Client: The target is a bacterial polymerase nucleotidyl transferase domain-containing protein, and the binder is an antibody Fv. How does the starting design sit?

Target: MADDAVIKRLKAMNHQLNKDFGVSKIGIFGSYARGNYDKDSDLDVLIEFDRPVNLFEFSRLKTFLTNQLGIQVDLVTPGALKPLIKDKILKSVSYI

Starting design: VH: QVQLQESGPGLVKPSQTLSLTCTVSAYSSIRHTYWNWIRQHPGKGLEWIGYIIVNEITTYNPSLKSRVTISRDTSKNQFSLKLSSVTAADTAVYYCARSDILRELESWGQGTTLTVSS VL: DIQMTQSPSSLSASVGDRVTITCRASQNIYEFLAWYQQKPGKVPKPLIYSDGSRQSGVPSRFSGSGSGTDFTLTISSLQPEDVATYFCHQTYNPKTTFGAGTKLELK

Predicted structure:
Amino acid sequence: MADDAVIKRLKAMNHQLNKDFGVSKIGIFGSYARGNYDKDSDLDVLIEFDRPVNLFEFSRLKTFLTNQLGIQVDLVTPGALKPLIKDKILKSVSYI
Amino acid sequence: QVQLQESGPGLVKPSQTLSLTCTVSAYSSIRHTYWNWIRQHPGKGLEWIGYIIVNEITTYNPSLKSRVTISRDTSKNQFSLKLSSVTAADTAVYYCARSDILRELESWGQGTTLTVSS
Amino acid sequence: DIQMTQSPSSLSASVGDRVTITCRASQNIYEFLAWYQQKPGKVPKPLIYSDGSRQSGVPSRFSGSGSGTDFTLTISSLQPEDVATYFCHQTYNPKTTFGAGTKLELK
Repeated sequence: MADDAVIKRLKAMNHQLNKDFGVSKIGIFGSYARGNYDKDSDLDVLIEFDRPVNLFEFSRLKTFLTNQLGIQVDLVTPGALKPLIKDKILKSVSYI
Repeated sequence: QVQLQESGPGLVKPSQTLSLTCTVSAYSSIRHTYWNWIRQHPGKGLEWIGYIIVNEITTYNPSLKSRVTISRDTSKNQFSLKLSSVTAADTAVYYCARSDILRELESWGQGTTLTVSS
Repeated sequence: DIQMTQSPSSLSASVGDRVTITCRASQNIYEFLAWYQQKPGKVPKPLIYSDGSRQSGVPSRFSGSGSGTDFTLTISSLQPEDVATYFCHQTYNPKTTFGAGTKLELK
């Protein structure tokens, strides 16, 4: 089960994420989405953009989300997923 | 329950750097948190100073940002406040506090009075 | 920067009175506001969380309401032990801010 506080934060910043970072879709997967995380678990975030984003902008978004959530964020795009695990992740992701 | 305790000198001269330390007693299953400093001037309200989180990411009150440094020593379960170039206006009770992802200040230290006197 | 305007700055009320304290944010903070109680000579303590839930041990006469920019703390029937200063705290922006506080006294 997903952490309700994480979802609340992400929903409240949807407009800012699109405007400032070009985010078109955002979701949570992995241990936080399943509810079996520990104190040192990173937050796995699946993200899609509606415009081209370079590595600097991607890193800036990662830092921004980490500060907003107080949890180390691991950002992933669908294109970075290996084909075999991509379908599994996309079926289990909790979109905001 | 997380427990926090402030320590510091009590008295600091004008123009010096105020240095405070918060010692954290924590249970093993602590989720990611914000480690905050807050102050309260005599007879006044609360002023948030800043916090530190994972990877040493800090955020500071804009009115204090040029004078504030918050740092963490994870080997000692401590985080610290340094406030440079102090004046009498910095006299206050200083609190450390823990907040969660909603940034709600759920655990507070007892507070320590810091006086800036010439 | 999000400014929190808390009113009144002080008030006196009698036991049994309904007390209302308000906070107004300078911009939309959604539901991200919490209330704290500071009794004389004590450290502040959480009172009402942003989801409207009360901290453990807080009596049901305390309630919080509002969203967006306007928020209210209500004490339905004032008791002597409610003498304190009350603060609102916006937590929407990482640079969090407090209201100036409301000092509540008995008549």

Consultant: The structures and binding effects here all come from computation, not experiment. Numbering is sequential along each chain, and residues without VH or VL are the target's. VH covers the helix end and loop from Thr66 to Gln72, with VH Tyr34 hydrogen-bonding to the backbone. On another helix, Arg9 bonds to the backbones of CDR-H3 and CDR-L3, while VL Phe32 lies against Lys8, Arg9 and Ala12.

Client: What about VH isoleucine 101 to valine in CDR-H3, with VL phenylalanine 32 to tyrosine in CDR-L1?

Consultant: Predicted binding is greatly reduced. VH Ile101 rests on Val6 and Leu69 in the starting design. Valine trims that side chain and tyrosine adds a hydroxyl near the helix, but no reliable pose emerges to show which matters.

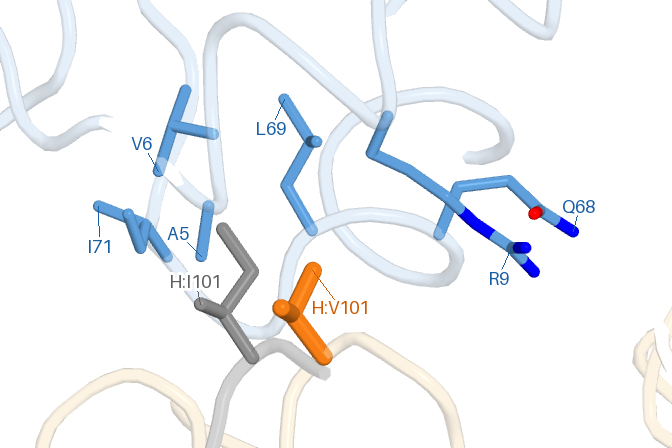
VH isoleucine 101 to valine near target Val6, Arg9 and Leu69, with the old side chain gray, the new orange and target residues blue. Throughout, dashed lines are the polar contacts of just the one model drawn; only those that persist from model to model count as bonds in the text.

Client: And VH arginine 103 to leucine in CDR-H3, VL phenylalanine 32 to tryptophan, and VL threonine 91 to isoleucine in CDR-L3?

Consultant: A large predicted loss, again without a dependable pose. Leucine removes a like charge near Arg9, but cannot make arginine's hydrogen bond to the Gln68 backbone. The bulkier VL residues may also crowd Arg9.

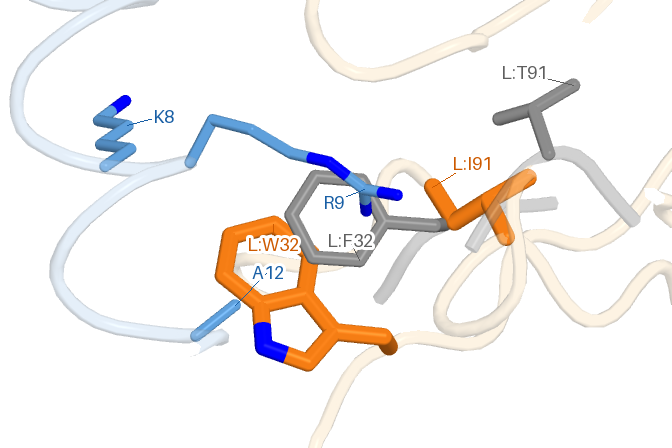
VL phenylalanine 32 to tryptophan and VL threonine 91 to isoleucine, by target Lys8, Arg9 and Ala12.

Client: Suppose VH isoleucine 101 to valine comes with VL proline 94 to leucine in CDR-L3?

Consultant: Predicted binding is improved, and this becomes the template. VH Val101 keeps its backbone bond to Arg9 and nestles against Ala5, Arg9 and Leu69. VL Leu94 reaches both Asn67 and Gln68, where proline meets only Gln68, and VH Thr33 gains a backbone bond with Gly70. Valine's fit here casts suspicion on the tyrosine in the first step.

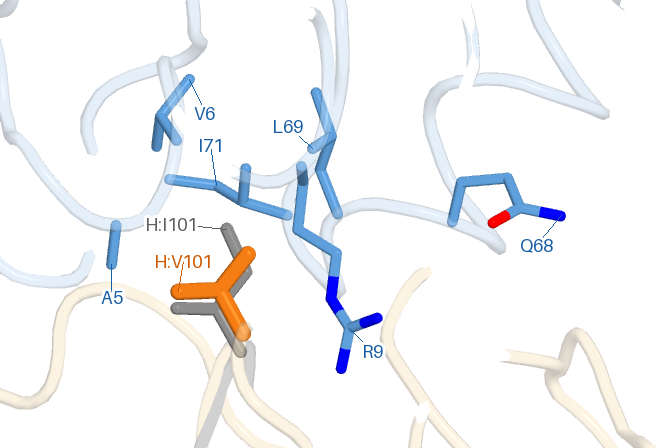
VH isoleucine 101 to valine among target Ala5, Val6, Arg9 and Leu69.

Client: What does VL threonine 91 to tyrosine do with VL leucine 94 to threonine?

Consultant: Predicted affinity is much lower. VL Tyr91 preserves the backbone bond to Arg9, but the shorter VL Thr94 only grazes Asn67 and Gln68, and the VH Thr33 bond disappears. Leucine's reach probably helps, though the added ring could share the blame.

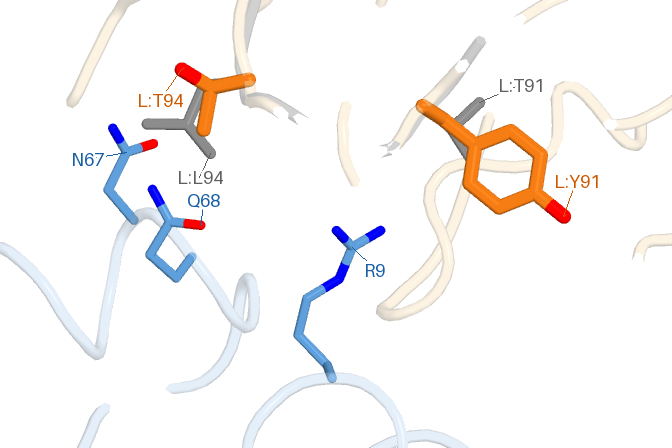
VL leucine 94 to threonine and VL threonine 91 to tyrosine, with target Arg9, Asn67 and Gln68.

Client: How about VH valine 54 to tryptophan in CDR-H2 and VL tyrosine 30 to arginine in CDR-L1?

Consultant: Predicted binding is essentially unchanged, so the template stays. VH Trp54 keeps valine's contact with Gln72 but loses Ile71, while VL Arg30 settles onto Ala12, which tyrosine hardly reaches. Gains and losses may cancel.

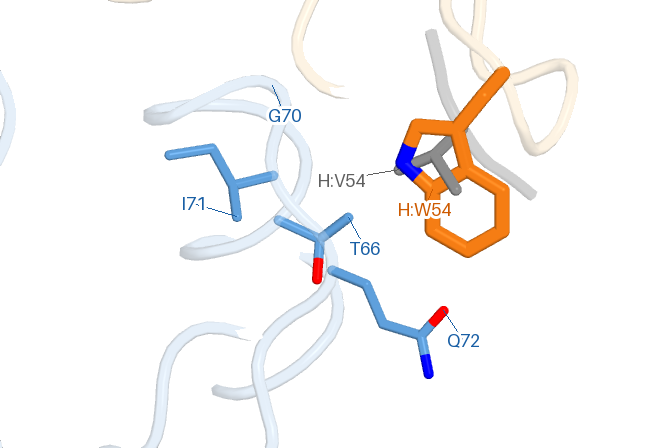
VH valine 54 to tryptophan beside target Ile71 and Gln72.

Client: Take VH isoleucine 30 to asparagine and VH tyrosine 34 to phenylalanine, both in CDR-H1, plus VH arginine 103 to threonine.

Consultant: The predicted effect is strongly negative, with no trustworthy pose. VH Ile30 merely brushes Lys39, so the other two replacements are likelier causes. Phenylalanine lacks the hydroxyl that bonds to the backbone from Asn67 to Gly70, and threonine is probably too short to reach Gln68.

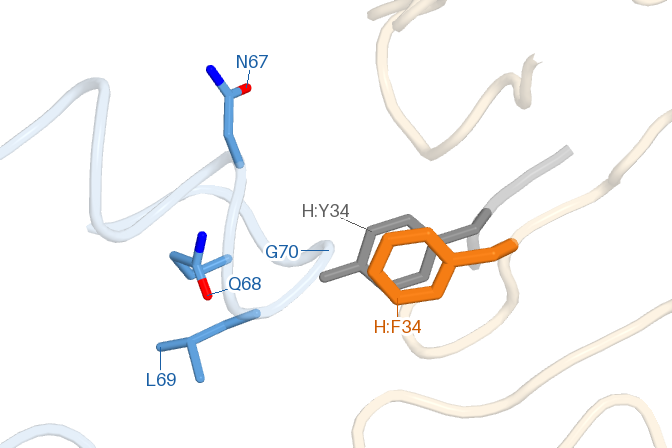
VH tyrosine 34 to phenylalanine at target Asn67, Gln68, Leu69 and Gly70.

Client: And VH isoleucine 30 to threonine with VL tyrosine 30 to asparagine?

Consultant: That gives a predicted gain, and both enter the template. Their own contacts don't explain it, since VH Thr30 has no lasting contact and VL Asn30 only skims Ala12. Nearby, VH Arg31 now leans on Ile71 and VH His32 bonds to target Tyr32, suggesting that CDR-H1 resettles.

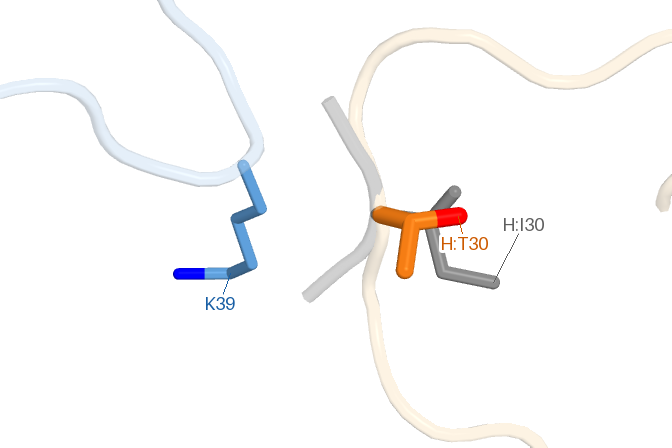
VH isoleucine 30 to threonine near target Lys39.

Client: What follows from VH histidine 32 to glycine in CDR-H1, with VH valine 54 to tyrosine and VH threonine 59 to valine in CDR-H2?

Consultant: Predicted binding is far weaker. Glycine makes a backbone bond with Gly70 but gives up histidine's contacts with target Tyr32, Leu69 and Ile71. VH Val59 has no hydroxyl to bond to Asn67. VH Tyr54 spreads over Thr66 and Gly70 to Gln72, apparently without compensating.

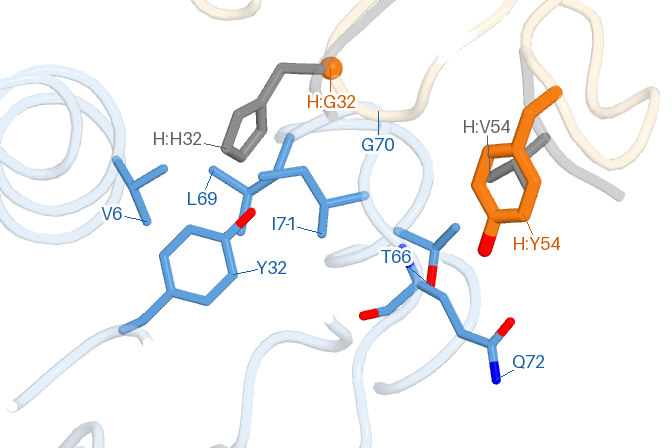
VH histidine 32 to glycine and VH valine 54 to tyrosine, with target Tyr32, Thr66, Ile71 and Gln72.

Client: Consider VH serine 29 to methionine and VH arginine 31 to glycine in CDR-H1, plus VL glutamate 31 to isoleucine in CDR-L1.

Consultant: Predicted affinity is higher, and the template takes all three. Yet each sheds contacts: serine's with Lys39, arginine's with target Tyr32, Tyr37 and Ile71, and glutamate's salt bridge with Lys8. Meanwhile VH Tyr27 moves onto Lys39, and VH His32 bonds to the backbones of Lys39 and Ser41. Glycine's flexibility may allow this rearrangement.

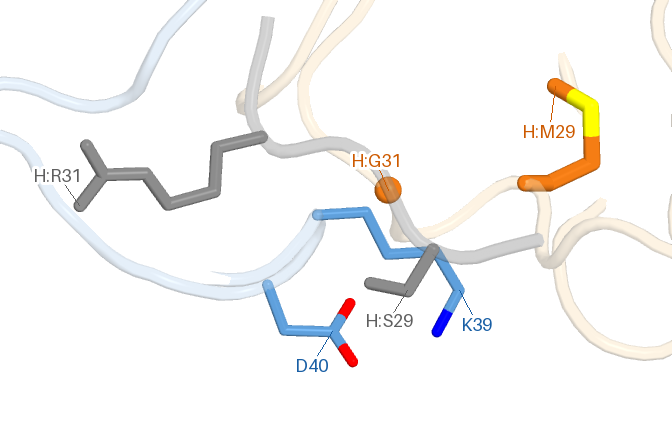
VH arginine 31 to glycine and VH serine 29 to methionine by target Lys39 and Asp40, with the old binder laid onto the new pose.

Client: Staying in CDR-H1, what about VH glycine 31 to alanine and VH threonine 33 to isoleucine?

Consultant: The predicted loss is large. Alanine gains contact with Lys39, but VH Tyr27 leaves it, and VH Ile33 loses the backbone bond with Gly70. Either bulkier residue might shift the loop.

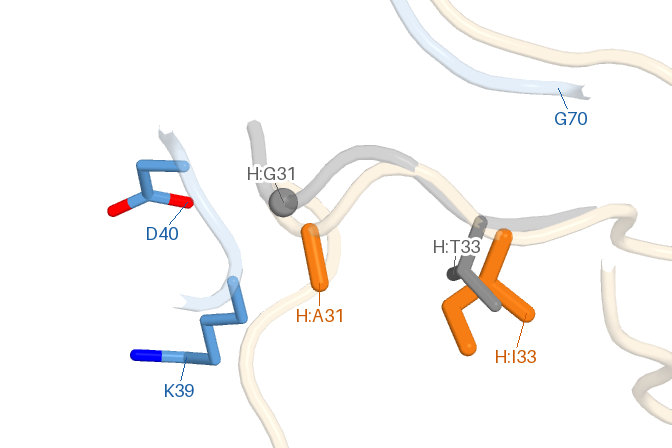
VH glycine 31 to alanine and VH threonine 33 to isoleucine, near target Lys39, Asp40 and Gly70.

Client: And VH glycine 31 to alanine with VH arginine 103 to aspartate and VL phenylalanine 32 to tyrosine?

Consultant: Predicted binding is sharply reduced, and the pose is too uncertain to read. Aspartate might complement Arg9, but it cannot donate arginine's hydrogen bond to the Gln68 backbone. Both companion replacements appear in earlier losses, so the cause stays open.

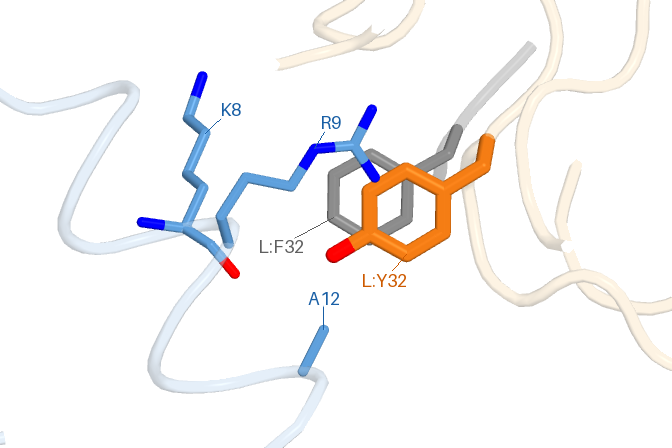
VL phenylalanine 32 to tyrosine by target Lys8, Arg9 and Ala12, with the variant laid onto the earlier design's pose.

Client: What if VH histidine 32 to glycine is paired only with VH valine 54 to tyrosine?

Consultant: Predicted affinity is far lower. Histidine bonds to the backbones of Lys39, Ser41 and Gln72, linking two target loops, while glycine makes only glancing contacts. VH Tyr54 adds Thr66 and Ile71, but the bonds from VH Asn55 to Gln72 and VH Thr59 to Asn67 vanish.

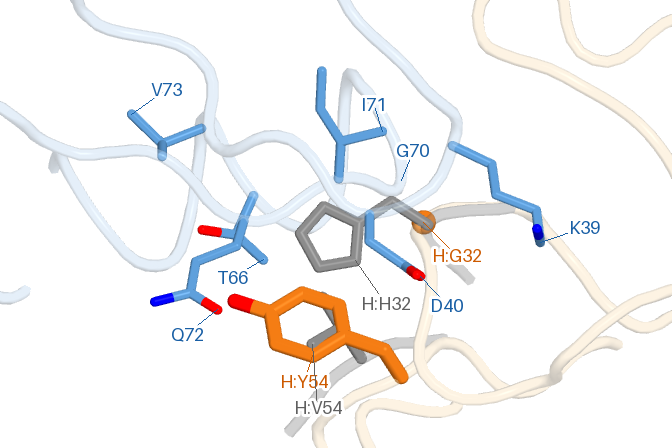
VH histidine 32 to glycine and VH valine 54 to tyrosine, with target Lys39, Thr66, Ile71 and Gln72.

Client: How do VH isoleucine 57 to asparagine in CDR-H2 and VL tyrosine 92 to phenylalanine in CDR-L3 fare?

Consultant: They bring a large predicted loss. Asparagine bonds to Asn67 but surrenders isoleucine's packing on Thr66, so nonpolar cover may be worth more there. VL position 92 makes little contact with either ring, leaving its role unclear.

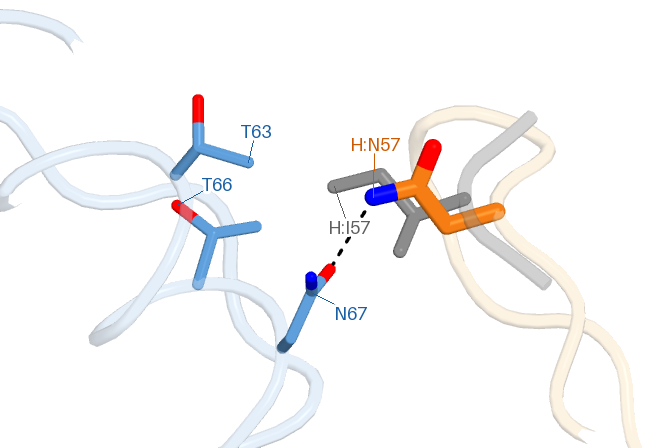
VH isoleucine 57 to asparagine near target Thr63, Thr66 and Asn67.

Client: And VH histidine 32 to glycine with VL phenylalanine 32 to leucine?

Consultant: Predicted binding is much weaker. Leucine still lies against Arg9 and Ala12, although VL Thr91 loses a bond to Arg9. Glycine retains just the backbone bond with Lys39. Three different combinations now point to the missing histidine, though none isolates it.

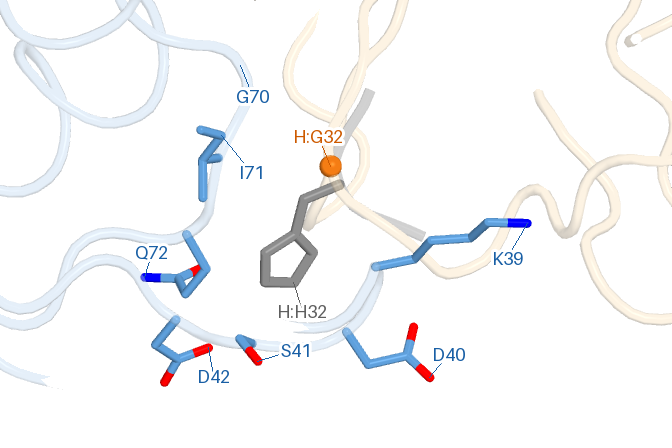
VH histidine 32 to glycine among target Lys39, Ser41, Asp42, Ile71 and Gln72.

Client: What about VH valine 54 to tyrosine with VL tyrosine 92 to phenylalanine?

Consultant: The predicted effect is heavily negative. VH Tyr54 again extends to Thr66 and Ile71, and VL Phe92 gains a backbone bond to Arg9. However, VH His32 loses Asp42 and its Gln72 bond, and VH Thr33 loses its Gly70 bond. The added contacts may come at CDR-H1's expense.

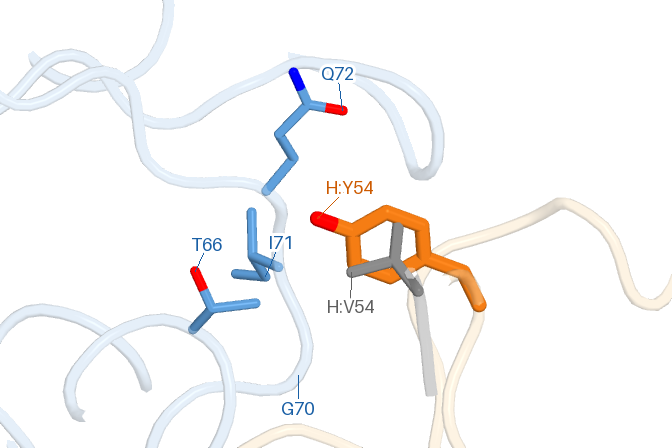
VH valine 54 to tyrosine beside target Thr66, Ile71 and Gln72.

Client: Which design comes out best overall?

Consultant: The template carrying VH Met29, Thr30, Gly31 and Val101 with VL Asn30, Ile31 and Leu94. Its predicted binding is far stronger than the starting design's, with moderate confidence in the modelled interface.

Final design: VH: QVQLQESGPGLVKPSQTLSLTCTVSAYSMTGHTYWNWIRQHPGKGLEWIGYIIVNEITTYNPSLKSRVTISRDTSKNQFSLKLSSVTAADTAVYYCARSDVLRELESWGQGTTLTVSS VL: DIQMTQSPSSLSASVGDRVTITCRASQNINIFLAWYQQKPGKVPKPLIYSDGSRQSGVPSRFSGSGSGTDFTLTISSLQPEDVATYFCHQTYNLKTTFGAGTKLELK

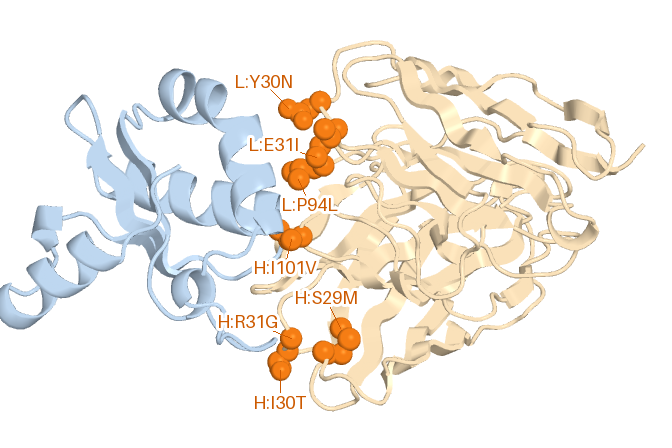
The final complex, with the target pale blue, the binder pale orange and side chains differing from the start as orange spheres.

Client: So what does this target want from a binder?

Consultant: Replacements always come in groups, so individual preferences are inferences. The predictions favor hydrogen bonds to the target's backbone: VH Tyr34 along Asn67 to Gly70, VH His32 between the Lys39 and Gln72 loops, VH Thr33 at Gly70, and VH Arg103 at Gln68 despite the nearby like charge. Polar VH Tyr51 and Thr59 suit Asn67, and VH Asn55 suits Gln72. Arg9 is held by the backbones of VH Val101, VH Leu102 and VL Thr91, with VL Phe32 alongside. Nonpolar VH Val101, VH Ile57 and VL Leu94 supply packing, and VH position 31 does well as glycine.

The predictions argue against stripping those hydrogen-bonding side chains, enlarging VL positions 32 or 91, and placing tyrosine at VH 54 or phenylalanine at VL 92. Extra contacts seem worth little when they disturb CDR-H1's hold on the target's backbone.